The target was a gamma-glutamylcyclotransferase family protein from Chromatiaceae. Its site spanned helices, strands and loops, with a patch of aliphatic and aromatic side chains among charged ones, many of them arginines.

Target sequence: MRHRVFVYGTLLRGEVNHRLLNGADWLGPHRTAPCFTLYRVGAYPGAARGGATAIVGEVYALDGAGLRQLDRLEDYPILYDRHLIATPYGRAWIYVYRGRLRDRPVIGGGDWRAFAADPQSLRAAGVRCVRDPKTRHRRSSPSTASDAITTKIEERACPKKAVSPSILSNGKAS

The starting design was a 68-residue minibinder with two helices: QLTEKERTYYEFTESFHALMQSLAVQRVGAYDDYKSGKMTKKEAKKEIKRLKKEAKKLRKAYLEFLKQ

Modelled complex:
């Protein structure tokens, strides 16, 4: 069965997770109806229903296996839910964030790629806000209890092996 | 402005999602390695099964965290 998905974050062309769409067919660009709010929820965005923002993104066609891979990426249905929206290419799934959004930054233009390309926007995410490559310690300042809990979840999932920190560290943006 | 509890939630949830994304990317990588001939079908199936098991464990740990 064929599905359509509207992507607006790290799955966009040129973004870090786009390879998960390697088997999908690109259908075209789309901007949603202006009924969302887009938030920065990490090194990735989260759309929430309600608000007045049109979200900028792309529509892809994929099969059931492809949709299951995206569900795993977005940890559906725990971290993200998904709903159908109208697009010029047909109805498509949009992932909407289910986590807490209180005090999370709003991306007012609804355009993750534009937000992520601005060096000042990325400073809070830890990508380009390392003013010098040496600033690995900026996370350690704000939360010690958080580090302990992160260790607990990693220990339960991978008790003998560290999971690659490529996403967590957010290394260097370039 | 964030309470310690709010900070803990955000950091734990970000770590969980990043780890789940890493596991999903690794599953795609194993499939790609099989298709390109870098990995046999048997090896790829074993690696994908291992990655699914790790993701299930991580999700269970996260759900337990949310109950607290």
């Amino acid at each position: 069965m064929r599905h359509r998905v509207f992507v607006y974050g790290t799955l966009l062309r040129g973004e870090v997770n786009h390879r998960l769409l390697n088997g999908a067919d690109w259908l075209g660009p789309h901007r949603t109806a202006p009924c969302f709010t887009l938030y920065r929820v990490g090194a990735y965005p989260g759309a929430a229903r309600g608000g007045a923002t049109a979200i900028v993104g792309e529509v892809y066609a994929l099969d059931g296996a492809g949709l299951r891979q995206l569900d795993r990426l977005e940890d559906y249905p725990i971290l993200y839910d998904r709903h159908l929206i109208a697009t010029p290419y047909g109805r498509a799934w949009i992932y909407v964030y289910r986590g807490r959004l209180r005090d999370r930054p709003v991306i007012g233009g609804g355009d993750w790629r534009a937000f992520a390309a601005d060096p000042q926007s990325l400073r809070a995410a830890g990508v380009r806000c390392v003013r010098d490559p040496k600033t690995r310690h900026r996370r350690s300042s704000p939360s010690t209890a958080s580090d302990a809990i992160t260790t607990k979840i990693e220990e339960r999932a991978c008790p003998k092996k560290a999971v690659s920190p490529s996403i967590l560290s957010n290394g260097k943006a370039s | 402005q964030l309470t310690e509890k709010e900070r803990t939630y955000y950091e734990f949830t970000e770590s969980f999602h990043a780890l789940m994304q890493s596991l999903a990317v690794q599953r795609v990588g194993a499939y790609d390695d099989y298709k390109s001939g870098k990995m046999t079908k048997k090896e790829a199936k074993k690696e994908i099964k291992r990655l699914k098991k790790e993701a299930k464990k991580l999700r269970k740990a996260y759900l337990e965290f949310l109950k607290q």

Each step made one swap in the incumbent, the best design up to that point. All structures and binding changes described here were computed predictions, not observations.

Under F12V, the interface with the target was predicted to become weaker. Phe12, on the binder's first helix, had rested against the target's Ile149 and Ile153. The variant could not be placed reliably, but the shorter valine plausibly lacked the reach to cover those hydrophobic side chains. Phe12 stayed.

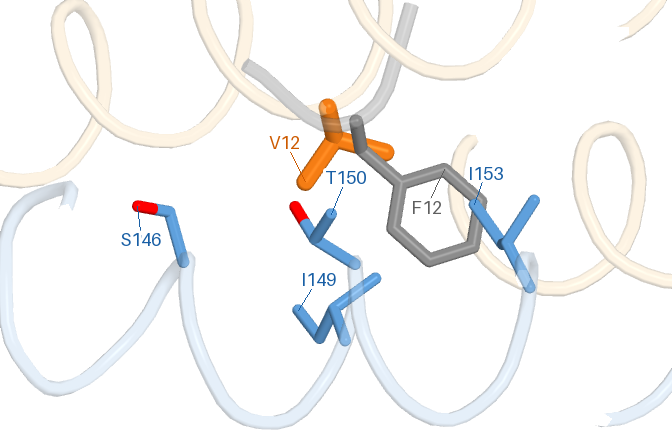
F12V beside target Ile149 and Ile153, with the old side chain in gray, the new one in orange and target residues in blue. Only one of the repeated predictions is pictured each time, with dashes for its possible hydrogen bonds; the text goes by what most predictions agree on, which may be fewer bonds.

When the binder carried E6K, its predicted affinity fell. Glu6, on the first helix, had formed a salt bridge with target Arg102 while lying near the like-charged target Asp103. No dependable pose emerged for the lysine variant. Facing arginine with a positive charge may have cost more than any relief near the aspartate, and the swap was dropped.

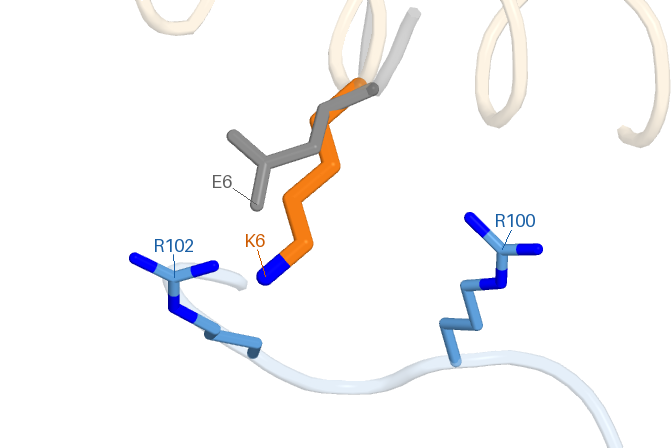
E6K laid onto the earlier pose, with target Arg100 and Arg102.

For L63K, the predicted call was reduced binding. Leu63, on the binder's second helix, had made a hydrophobic contact with target Ile78. The variant's placement was uncertain, though a charged lysine would probably be a poorer partner for isoleucine. The incumbent kept its leucine.

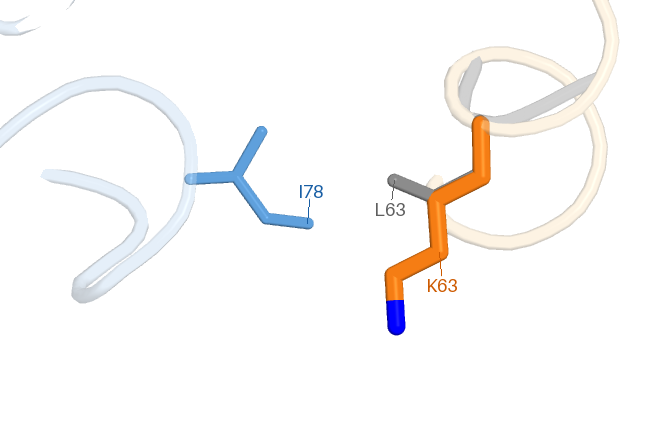
L63K laid onto the earlier pose, with target Ile78.

Carrying D32S, the binder was expected to attach less firmly. Its Asp32, on the first helix, had been paired with target Arg19 in a salt bridge, which neutral serine cannot form. That loss was a likely cause, although the variant gave no trustworthy pose to check. Asp32 was retained.

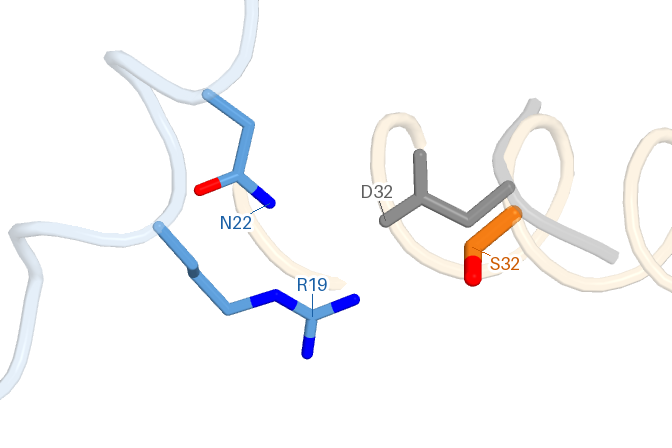
D32S laid onto the earlier pose, with target Arg19 and Asn22.

With A24W, the modelled interface weakened. Ala24, on the binder's first helix, had sat against target Arg72. Where a methyl group already reaches the target, an indole ring may have no room, but the variant's position was too uncertain to confirm crowding. The swap was set aside.

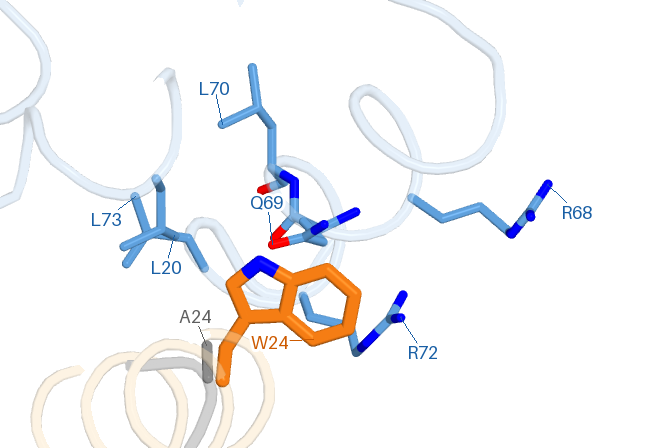
A24W laid onto the earlier pose, with target Leu20, Gln69, Arg72 and Leu73.

Once the binder carried Q21W, its computed affinity dropped. Gln21, on the first helix, had leaned on target Leu73. Tryptophan can suit a leucine neighbour, so its bulk or the loss of the polar amide may have been the trouble. No reliable pose was available to decide, and Gln21 stayed.

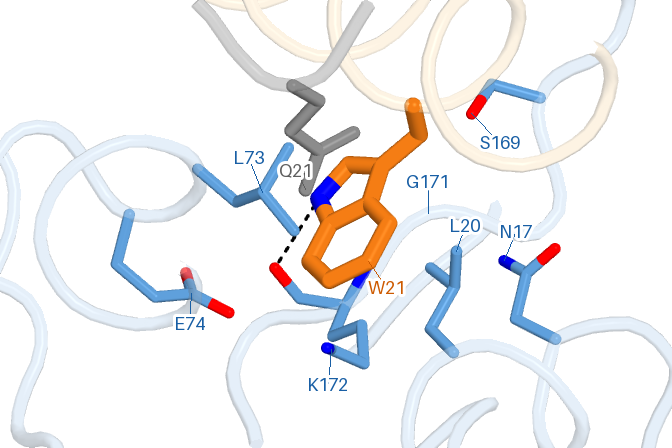
Q21W among target Asn17, Leu20, Leu73 and Glu74.

The next step, E11I, was predicted to reduce binding. Glu11, on the binder's first helix, had touched target Ser146 and hydrogen-bonded to it. An isoleucine side chain cannot make that bond, which may explain the result, though its own contacts could not be established. The starting design remained the incumbent.

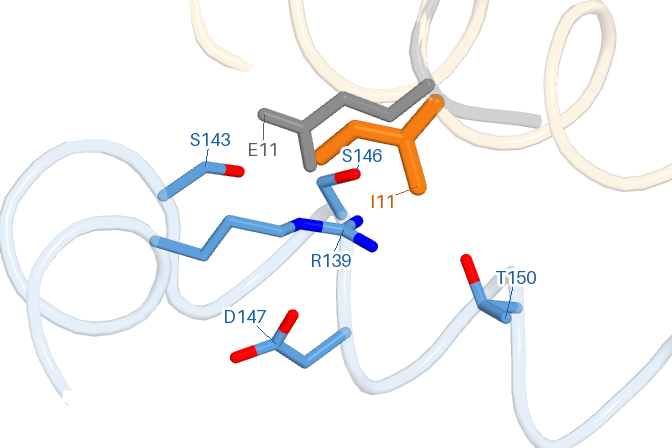
E11I laid onto the earlier pose, with target Ser143, Ser146 and Thr150.

Carrying Y31Q, the binder was expected to attach more firmly. Tyr31, on the first helix, had held no steady contact with the target, and glutamine only grazed target Gln69. The pose shifted, and binder Leu19 met target Ala157. The contacts at the swapped position did little to explain the gain. This variant became the incumbent.

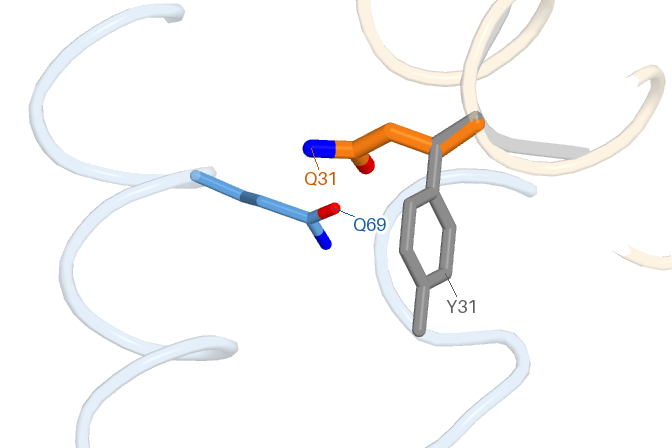
Y31Q near target Gln69, with the old binder laid onto the new pose.

Under Y10N, the predicted interface became neither clearly stronger nor weaker. Tyr10, on the binder's first helix, had lain against target Arg100 and Arg104, whereas asparagine reached only Arg104. As the pose moved, binder Glu6, Phe65 and Leu66 picked up target Arg100, Ile153 and Ile167 respectively, while binder Leu19 left target Ala157. Gains and losses may have cancelled, and Tyr10 stayed.

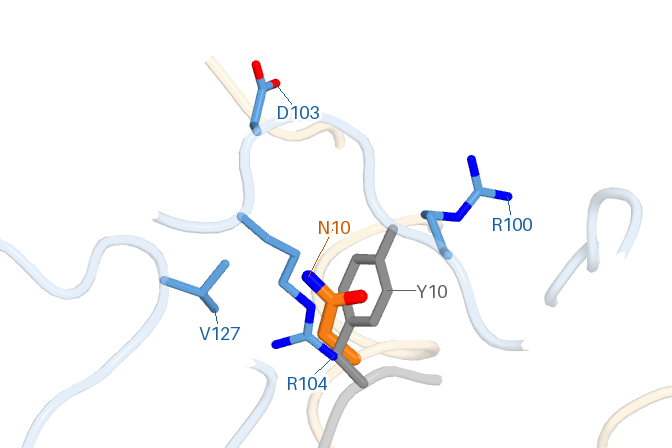
Y10N with target Arg100, Asp103 and Arg104.

When the binder carried Y9F, its predicted affinity fell sharply. Tyr9, on the first helix, had rested on target Arg100 and hydrogen-bonded to its backbone. Phenylalanine keeps the ring and lacks only the hydroxyl, which pointed to that bond as an important anchor, although the variant had no dependable pose. Tyr9 was kept.

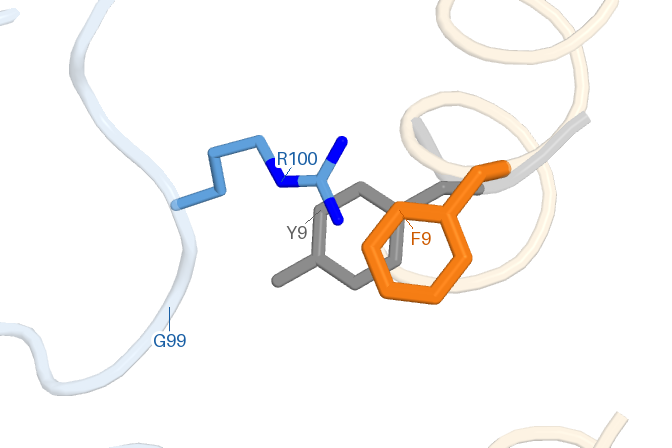
Y9F laid onto the earlier pose, with target Gly99 and Arg100.

For F16Y, the predicted call was greatly enhanced binding. In the incumbent, Phe16 on the first helix had pressed against target Asp75 with no polar group to offer it. Tyrosine kept that contact, hydrogen-bonded to the aspartate and also touched target Leu79. Giving the carboxylate a donor probably drove the gain, which came even though the shifted pose parted binder Leu19 from target Ala157. The incumbent now carried F16Y/Y31Q.

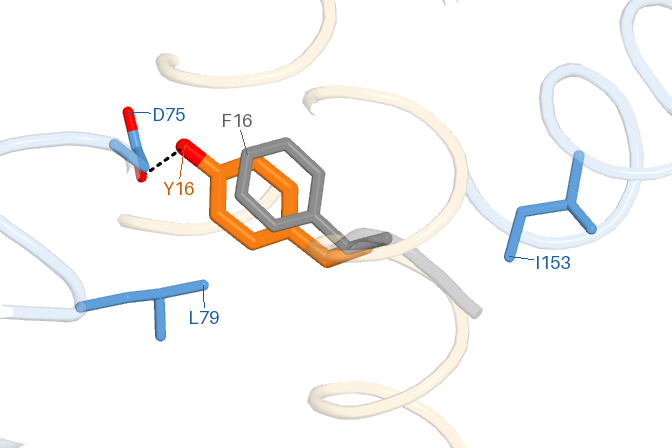
F16Y with target Asp75, Leu79 and Ile153.

With E14D, the binder was expected to hold the target more firmly. Glu14, on the first helix, had touched target Gly42 and formed a salt bridge with target Arg104. The shorter aspartate kept only the bridge. In the altered pose, binder Tyr10 settled against target Asp103 and hydrogen-bonded to its side chain and backbone, while binder His17 lost its hydrogen bond to target Tyr44. A shorter acid may have let the helix sit better against this target loop. The swap was carried forward.

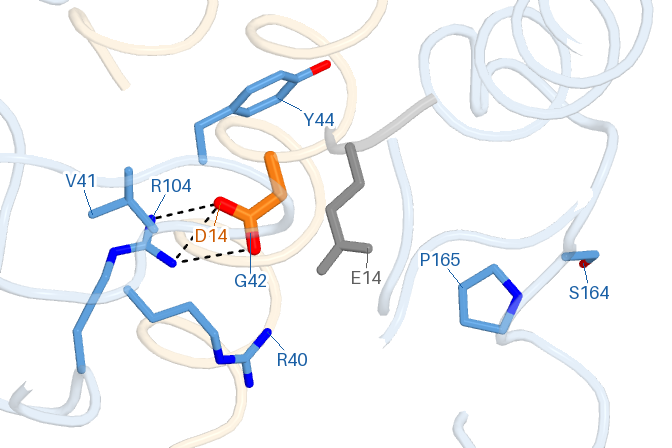
E14D with target Gly42, Tyr44 and Arg104.

Under T13W, the modelled interface became much weaker. Thr13, on the binder's first helix, had only brushed target Leu79, Tyr97 and Arg104. Tryptophan lay against target Leu79, Tyr97, Arg98 and Gly99 and hydrogen-bonded to Tyr97. The pose changed, and binder His17 regained its bond to target Tyr44, but binder Leu2 moved from target Asp103 to Arg100, and binder Glu6 lost its packing and salt bridge with that arginine. The large ring may have disturbed more than its new contacts repaid. Thr13 stayed.

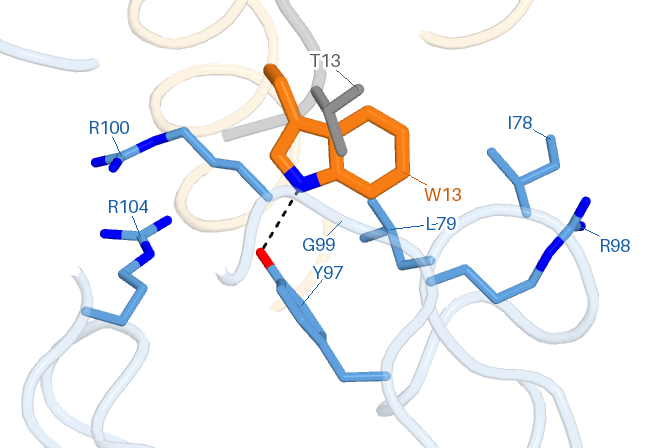
T13W with target Leu79, Tyr97, Arg98 and Gly99.

When Y10N was tried on the newer incumbent, computed affinity held about steady. Binder Tyr10 had contacted target Arg100, Asp103 and Arg104, with hydrogen bonds to the first two. Asparagine kept a bond to Arg100 and contact with Arg104, and a shift brought binder Asp14 against target Gly42. The bonds to Asp103 therefore seemed dispensable, which cast doubt on them as the source of the E14D gain. The swap was not adopted.

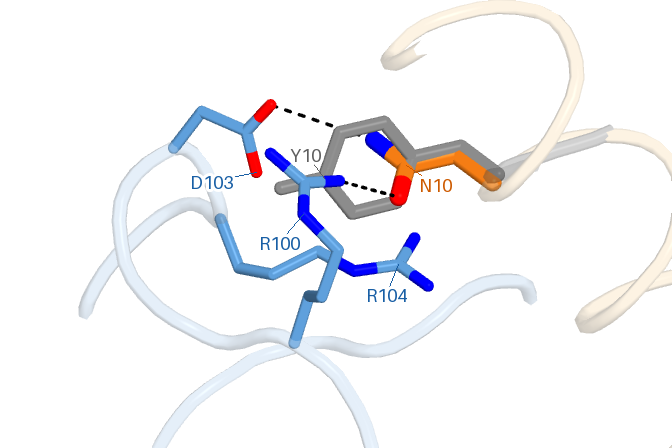
Y10N with target Arg100, Asp103 and Arg104, the old binder laid onto the new pose.

For R27Y, the prediction was essentially unchanged binding. Arg27, on the binder's first helix, had lain against target Arg72 despite their like charges. Tyrosine preserved the contact in a shifted pose and removed the charge, so the repulsion had apparently cost little. Arg27 remained.

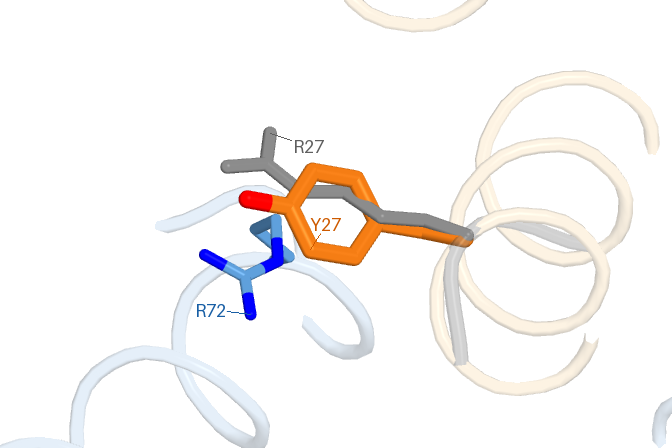
R27Y with target Arg72, the old binder laid onto the new pose.

Carrying D32S on this background, the binder was expected to attach with about equal firmness. The incumbent's Asp32 no longer had a steady target contact, and serine made none either, though the pose moved. The swap had hurt when the aspartate was paired with target Arg19, suggesting that its cost depended on that bridge. The incumbent was unchanged.

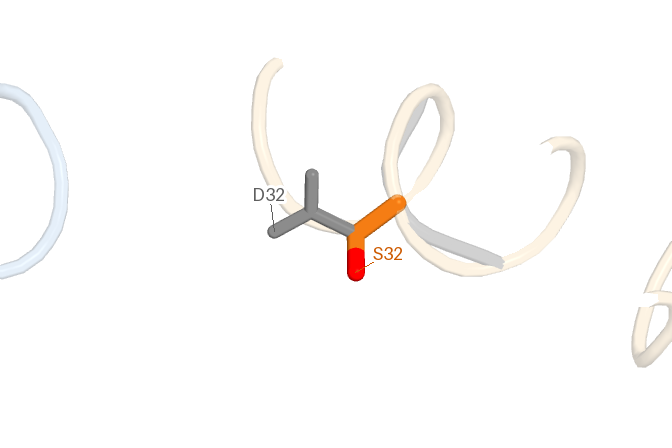
D32S with the old binder laid onto the new pose and no target residue near enough to draw.

The best design of the series was E14D/F16Y/Y31Q, which had a confidently modelled interface and was predicted to bind far better than the start.

Its sequence: QLTEKERTYYEFTDSYHALMQSLAVQRVGAQDDYKSGKMTKKEAKKEIKRLKKEAKKLRKAYLEFLKQ

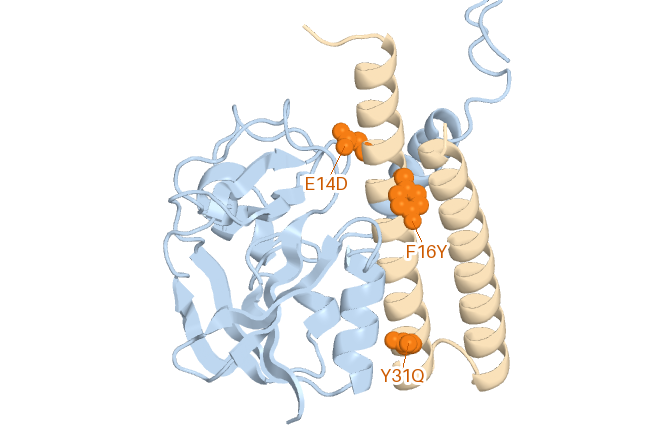
The whole final complex, with the target in pale blue, the binder in pale orange and the E14D/F16Y/Y31Q side chains as orange spheres.

Overall, the predictions favored a binder whose first helix offered tyrosine at positions 9 and 16, with hydroxyls reaching the backbone of target Arg100 and the side chain of target Asp75. Phenylalanine fared far worse at both. They also favored a short acid at binder position 14 facing target Arg104, glutamate over lysine at 6 beside the target's arginine-rich loop and, for less clear reasons, glutamine over tyrosine at 31.

In the final model, binder His17 lay against target Tyr44, Leu79 and Tyr80, and binder Gln21 hydrogen-bonded to target Asn17 and the Leu73 backbone. From the second helix, Arg59 paired with target Asp75 and joined Tyr62 and Leu63 around target Ile78. Binder positions 10 and 27 tolerated the swaps tried, as did 32 once its salt bridge was gone. The predictions argued against tryptophan at binder position 13 and, at least in the starting design, against tryptophan at 21 or 24, lysine at 63, valine at 12 and isoleucine at 11.